Shaping a nanobody against a SPOR domain

The target is a SPOR domain-containing protein from Acetobacteraceae, or possibly one domain of it: TLAALPAAAAPPSPVRSTGGVVVQLGALDSESGARSEWDRLARRAPEALQGRTPQVLRFERDGYPTMWRLRTGGFDSRDSASSFCDTIKSRGGACAVIGG

The starting nanobody is: QVQLQESGGGLVQAGGSLRLSCAAAGRTISDYATGWFRQAPGKEREFVGTMTPVRGSTYYADSVKGRFIISRDNAKNTVYLQMNSLKPEDTAVYYCAATSNGFLVEEEVDYWGQGTQVTVSS

The predicted pose of the binder on its target:
């Protein structure tokens, strides 16, 4: 299962039903760095991040530095994810559509 | 579409320096995670280092950290690999790579360069 959390304040979108389309907003060298990047983007593009939740995914592999990928989902289509990414890029952030 | 072309490879003595260039065409390179992989004869291709899109933070494999420096010139749409204190074990074909995914991981690379040979003599 996706994390079946005691989520008293569940996000507007169901976390179990992302639709398979997510975006990646960055890859940072710490978990706190990924959280800080989310906060930075929320200040730069509050309308885009309103109601969305960050996903912070640890990446470990031999031959690579350990990194934390910052992602968010809940997109109905690649087109809506792409529009979201255009907004993020216009506000000085990185964004790539993943999956779909 | 992004087209990547490496240059600057060659023969260099151990302890020397060499600068590789990767010129991009088609799209603005700063929108991509970019960087370098290398493949020595008889070995698997390995990650060397990457520069993140937009903010340009750099990250390196342990084997090159402190000796190799990635930089970017947005006006020339070009990424560089400055290789210092070269060792014979740095001998390899070096590949420029780019991905839209925010961090350069081999299986997630969208665009590869053709490769340029670097040979470090002892």
């Amino acid at each position: 299962t996706l994390a079946a959390l005691p989520a008293a304040a569940a996000p507007p979108s169901p976390v179990r039903s992302t639709g398979g389309v997510v975006v990646q907003l960055g890859a940072l060298d710490s978990e706190s760095g990924a959280r800080s990047e989310w906060d930075r983007l929320a200040r730069r593009a509050p309308e885009a991040l309103q109601g969305r939740t960050p996903q912070v995914l640890r990446f470990e592999r031999d031959g690579y530095p350990t990194m934390w990928r910052l992602r968010t989902g809940g997109f109905d289509s690649r087109d809506s994810a792409s529009s979201f990414c255009d907004t993020i890029k216009s506000r000085g952030g990185a964004c790539a559509v993943i999956g779909g | 579409q992004v087209q990547l072309q490496e240059s600057g490879g060659g023969l260099v003595q151990a302890g020397g320096s060499l600068r590789l260039s990767c010129a991009a065409a088609g799209r603005t390179i700063s929108d991509y995670a970019t960087g370098w992989f290398r493949q020595a004869p008889g070995k698997e291709r390995e990650f060397v280092g990457t520069m993140t899109p937009v903010r340009g933070s750099t990250y390196y494999a342990d084997s090159v950290k402190g000796r190799f420096i990635i930089s970017r010139d947005n006006a020339k749409n070009t990424v560089y690999l400055q290789m210092n204190s070269l060792k014979p074990e740095d001998t390899a074909v070096y590949y420029c790579a780019a991905t839209s995914n925010g961090f350069l991981v081999e299986e997630e690379v969208d665009y590869w360069g053709q490769g340029t040979q670097v040979t470090v003599s002892s």

Residues are numbered sequentially along each chain, without an antibody numbering scheme. The site spans target strands carrying Gln24 to Leu28, Phe59, Met67, Arg69 and Ala96, loops bearing Arg61, Tyr64 and Gly92 to Cys95, and helical Glu37 and Arg40. The nanobody meets it mainly with its CDR2 and CDR3 loops, and every swap is in the nanobody. All structures and outcomes are computed predictions, untested by experiment.

What happens with leucine in place of Phe103 in CDR3? Predicted affinity increases, and the swap is kept. Leucine retains the target's Ala27, Phe59 and Met67, trading Pro65 for Arg69, while binder residues 100 and 101 gain backbone hydrogen bonds to target Cys95 and Gly26. The smaller hydrophobic side chain may let the loop settle closer.

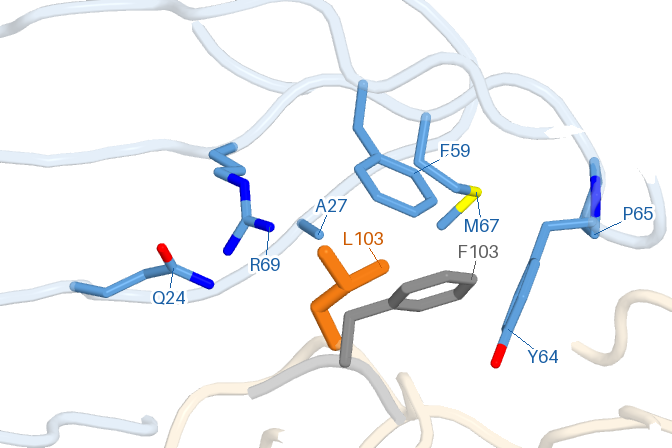
Leucine in place of Phe103 near target Ala27, Phe59, Met67 and Arg69, with the old side chain gray, the new orange and the target blue. Only one of the repeated predictions is pictured each time, with dashes for its possible hydrogen bonds; only those that persist from model to model count as bonds in the text.

What about aspartate in place of Arg55 in CDR2, with tyrosine in place of Ser100 in CDR3? This variant ranks far lower. Arginine's salt bridge to target Glu37 disappears, tyrosine only grazes the target, and both new backbone bonds are lost. Either swap could be responsible.

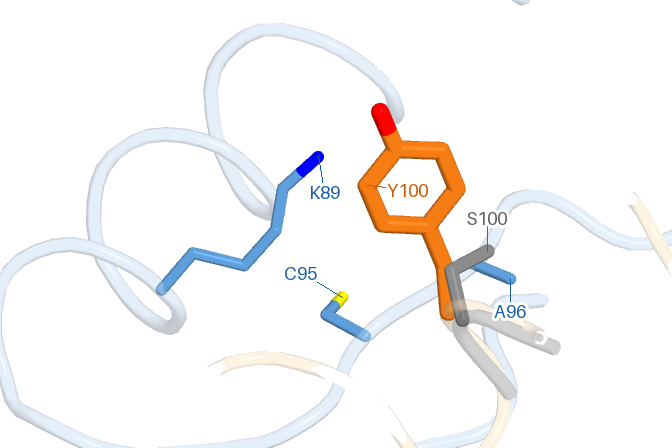
Tyrosine in place of Ser100, with target Lys89, Cys95 and Ala96.

How does methionine fare in place of Leu103? Predicted binding is about the same, so leucine stays. Methionine touches the same four target residues, suggesting that either nonpolar chain fits. The two backbone bonds vanish here too, so they seem dispensable.

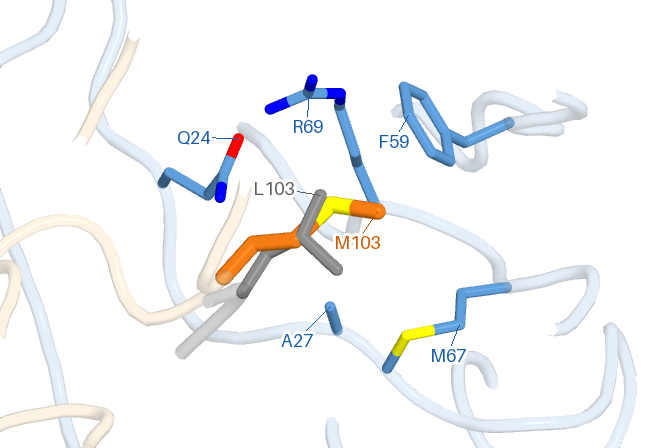
Methionine in place of Leu103, with target Ala27, Phe59, Met67 and Arg69.

Suppose we put glutamine in place of Asn101 and lysine in place of Leu103? The variant ranks far worse, and its placement is too uncertain to read contacts. Lysine would bring positive charge to a hydrophobic patch beside target Arg69, a plausible cost, though glutamine might also disturb asparagine's fit against target Gln24.

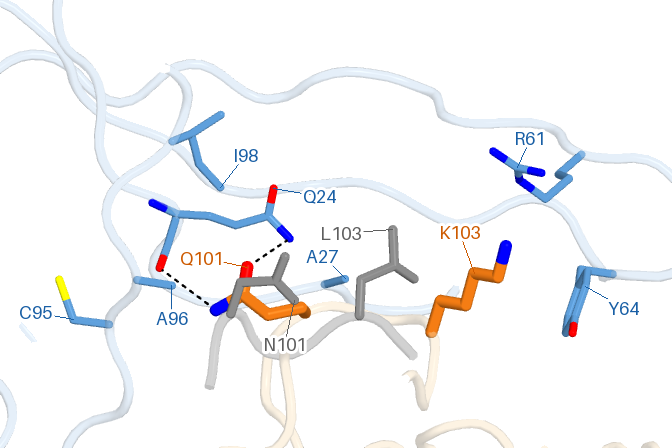
Glutamine and lysine in place of Asn101 and Leu103, with target Gln24, Ala27 and Tyr64.

And aspartate alone in place of Asn101? Predicted affinity holds steady, and the swap is not kept. Bonds to target Gln24 and Gly26 give way to a salt bridge with target Arg69, which binder Glu108 loses. The arginine seems merely to change partners.

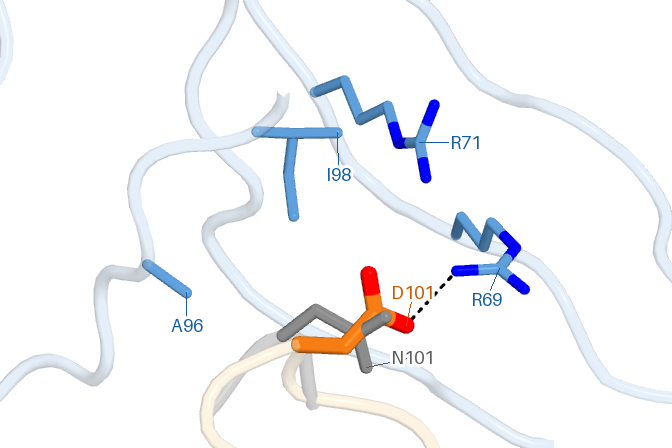
Aspartate in place of Asn101 near target Arg69, with the old binder laid onto the new pose.

What does arginine do in place of Glu106 in CDR3? The ranking is essentially unchanged, and glutamate stays. Both residues bond to target Tyr64 through their backbone, which probably explains why reversing the charge matters so little.

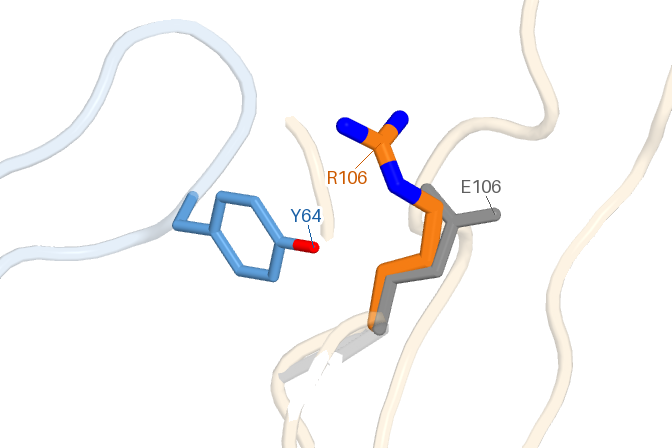
Arginine in place of Glu106, with target Tyr64.

What follows from phenylalanine in place of Leu103 and aspartate in place of Glu107? Predicted binding is weaker. Aspartate preserves the salt bridge to target Arg61, whereas phenylalanine loses contact with target Arg69. The earlier comparison at 103 makes the ring the likelier cause.

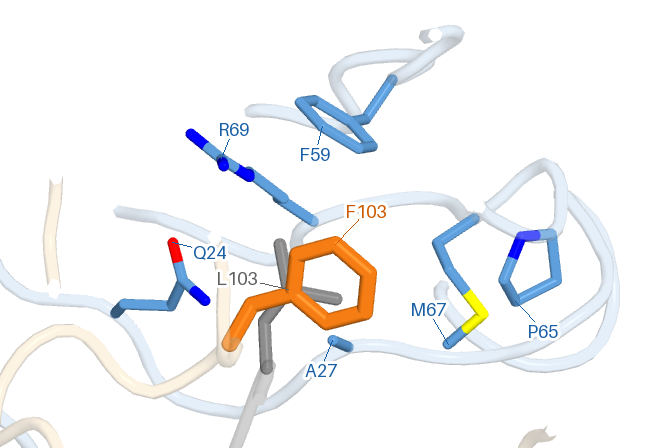
Phenylalanine in place of Leu103, with target Ala27, Phe59, Met67 and Arg69.

How about proline in place of Val54 in CDR2, with asparagine in place of Ser100? This ranks higher and becomes the best design so far. Valine only brushed target Gly92, while proline rests against target Arg40. Asparagine keeps the backbone bond to target Cys95, and the binder's framework Phe37 reaches target Tyr64. Proline may steady its loop, but the swaps were made together.

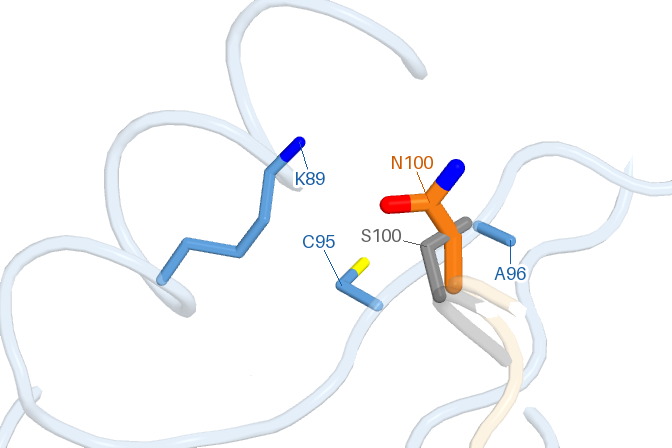
Asparagine in place of Ser100, with target Lys89, Cys95 and Ala96.

What if aspartate goes in place of Thr52 in CDR2? Predicted affinity decreases sharply. Threonine had no stable contact, and aspartate gains target Ala27 and a salt bridge to Arg69. However, the binder shifts, its Asn101 losing target Gln24 and its Leu103 losing target Ala27. In this setting, the bridge may come at the expense of CDR3's fit.

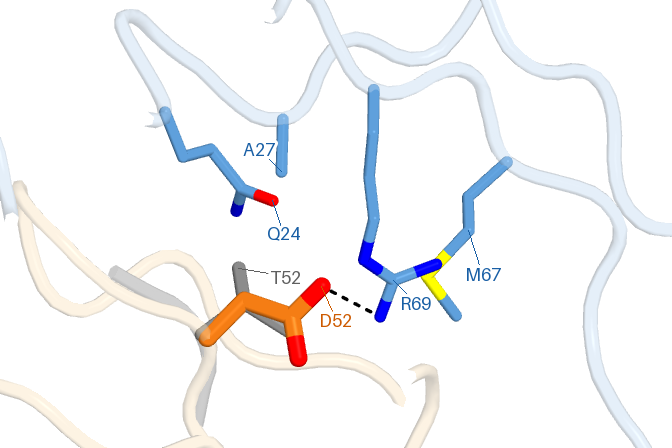
Aspartate in place of Thr52 near target Ala27 and Arg69, with the old binder laid onto the new pose.

What comes of isoleucine in place of Leu104 in CDR3? The variant ranks lower. Both side chains merely skim target Tyr64, but binder Phe37 and Val105 lose their packing on that ring. Branching next to the backbone may reshape the loop.

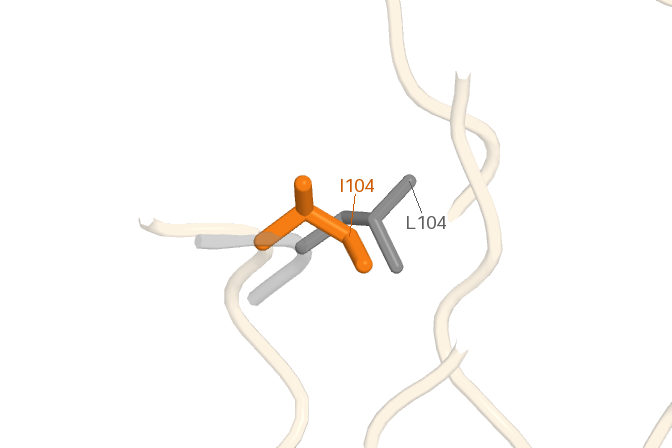
Isoleucine in place of Leu104, with no target residue close enough to draw.

Now, glutamate in place of Leu103 with isoleucine in place of Val105? Predicted binding is much weaker. Isoleucine keeps valine's contacts with target Phe59 and Tyr64. Glutamate forms a salt bridge to target Arg69 but abandons Phe59 and Met67, so lost hydrophobic packing is the likelier cause.

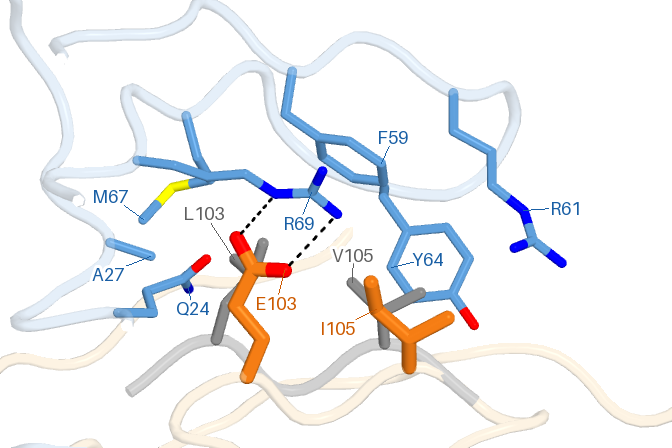
Glutamate and isoleucine in place of Leu103 and Val105, with target Phe59, Tyr64, Met67 and Arg69.

Where do serine in place of Asn100 and aspartate in place of Glu106 leave us? The variant ranks about level, and neither is kept. The backbone bond to target Tyr64 survives, while that to target Cys95 goes. Returning to serine at no apparent cost suggests that proline drove the earlier gain.

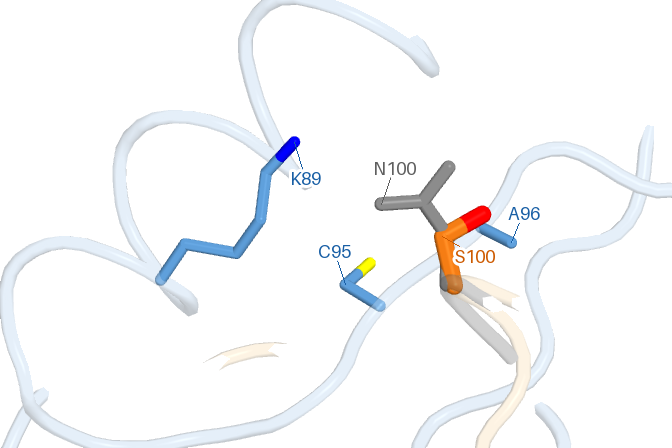
Serine in place of Asn100, with target Lys89, Cys95 and Ala96.

What about aspartate in place of Glu108 in CDR3? Predicted affinity decreases. The charge is the same, but the salt bridge to target Arg69 fades to a faint contact, presumably because aspartate is one carbon shorter.

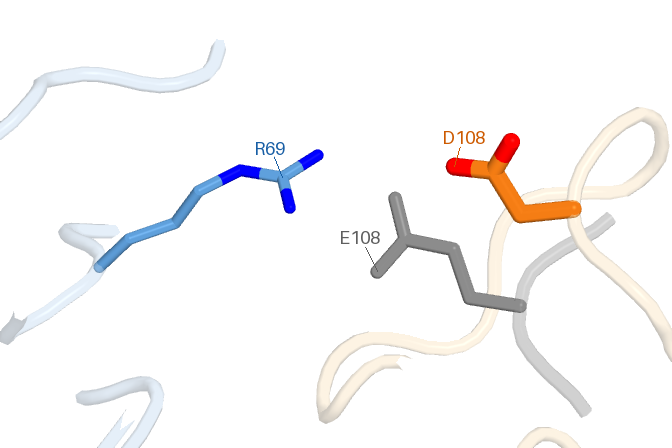
Aspartate in place of Glu108, with target Arg69.

What happens with aspartate in place of Thr52, tyrosine in place of Arg55, threonine in place of Ser57 and leucine in place of Gly102? Predicted binding is stronger, and all four carry forward. In CDR3, where glycine offered almost no contact, leucine lies across target Gln24 to Gly26 and Ala94 to Ala96. Arg55 had been only grazing target Leu28, whereas tyrosine packs against and hydrogen-bonds to target Glu37. Thr57 makes no lasting contact, and Asp52, costly alone, now forms no bridge and hardly meets the target. Leucine and tyrosine look the most useful, though no swap can take sole credit.

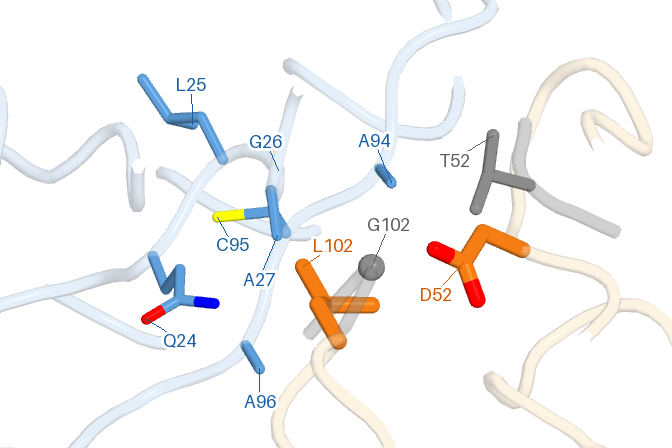
Leucine and aspartate in place of Gly102 and Thr52, with target Gln24 to Ala27 and Ala94 to Ala96.

How does valine compare in place of Leu102? It ranks worse. The shorter side chain misses target Leu25 and Ala96, and binder Asn101 loses its bond to target Gln24. Leucine's reach appears to matter here.

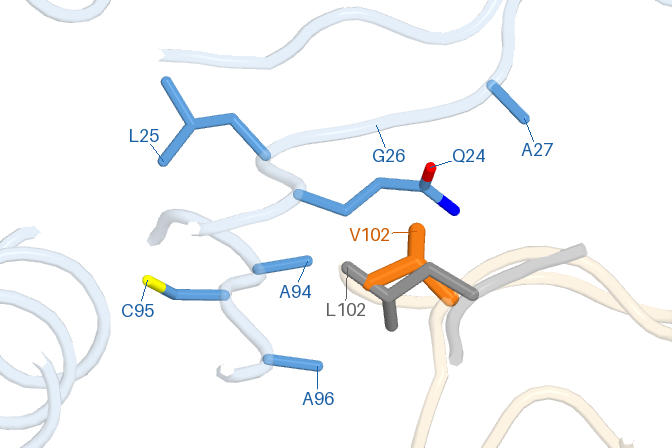
Valine in place of Leu102, with target Gln24 to Ala27 and Ala94 to Ala96.

And methionine in place of Leu103 with tyrosine in place of Glu106? Predicted affinity is much the same, so neither is adopted. Methionine again matches leucine's contacts, and tyrosine keeps the backbone bond to target Tyr64.

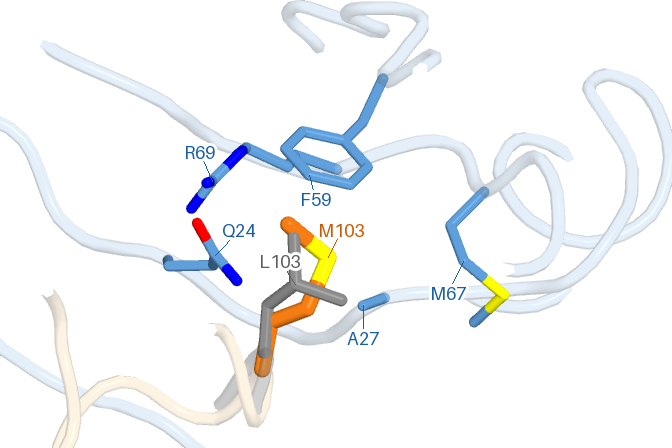
Methionine in place of Leu103, with target Ala27, Phe59, Met67 and Arg69.

What does isoleucine do in place of Pro54? Predicted binding is weaker. Proline by now lies along target Gly92 to Ala94. Isoleucine loses Gly92, and binder Pro53 loses target Ala94, consistent with proline holding CDR2 against this loop.

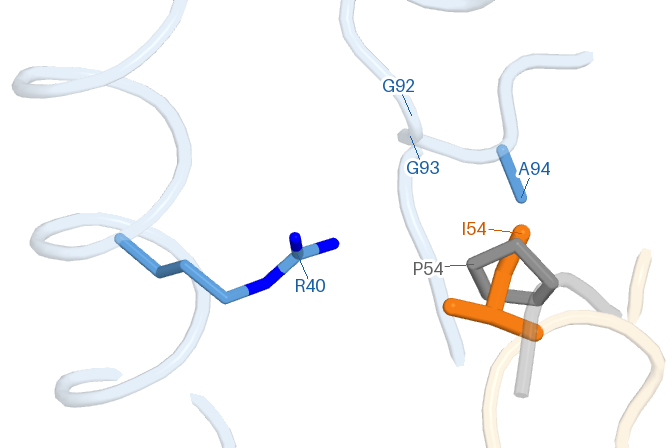
Isoleucine in place of Pro54, with target Arg40 and Gly92 to Ala94.

What of alanine in place of Pro53, arginine in place of Tyr55, serine in place of Asn100 and phenylalanine in place of Leu103? The variant ranks far lower. Alanine loosens the contact with target Ala94, and phenylalanine loses target Phe59 and Arg69. Arginine bridges to target Glu37 but sits near the like-charged Arg40, while serine changes little. Several costs may add up.

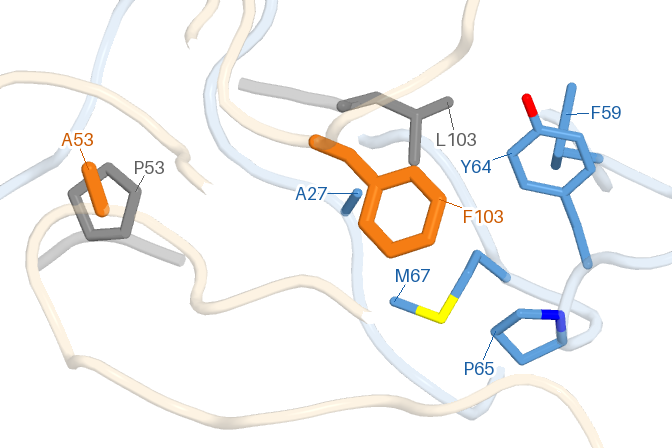
Phenylalanine and alanine in place of Leu103 and Pro53 near target Ala27, Phe59 and Met67, with the old binder laid onto the new pose.

The best design overall carries Asp52, Pro54, Tyr55, Thr57, Asn100, Leu102 and Leu103. It ranks far higher than the start, with a confidently predicted interface: QVQLQESGGGLVQAGGSLRLSCAAAGRTISDYATGWFRQAPGKEREFVGTMDPPYGTTYYADSVKGRFIISRDNAKNTVYLQMNSLKPEDTAVYYCAATNNLLLVEEEVDYWGQGTQVTVSS

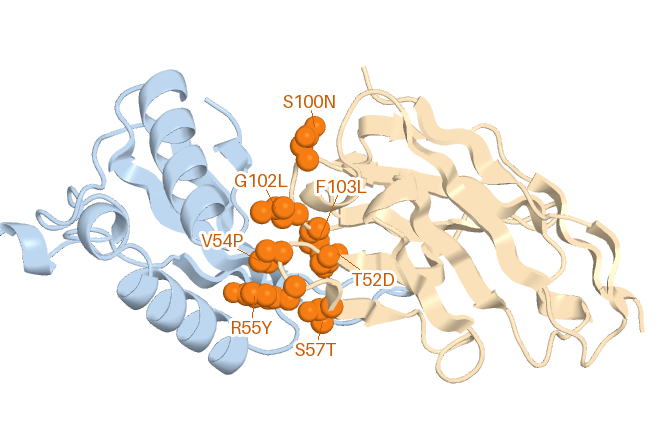
The final complex, target pale blue and binder pale orange, with side chains that differ from the start as orange spheres.

So what does this target want? The predictions favor a hydrophobic center in CDR3: leucine at 102, spanning target Leu25 and Ala96, and leucine or methionine at 103, against target Ala27, Phe59 and Met67. Around it, they favor leucine at 104, binder Val105 and framework Phe47 on target Tyr64, an acid at 107 for target Arg61, and glutamate at 108 to reach target Arg69. In CDR2, they favor proline at 54 against target Gly92 to Ala94 and, less certainly, proline at 53 and tyrosine at 55 facing target Glu37. Position 106 binds through its backbone in the models and tolerates varied side chains. The predictions argue against a ring or charge at 103, shorter side chains at 102 or 108, and extra salt bridges to target Arg69 that displace packing.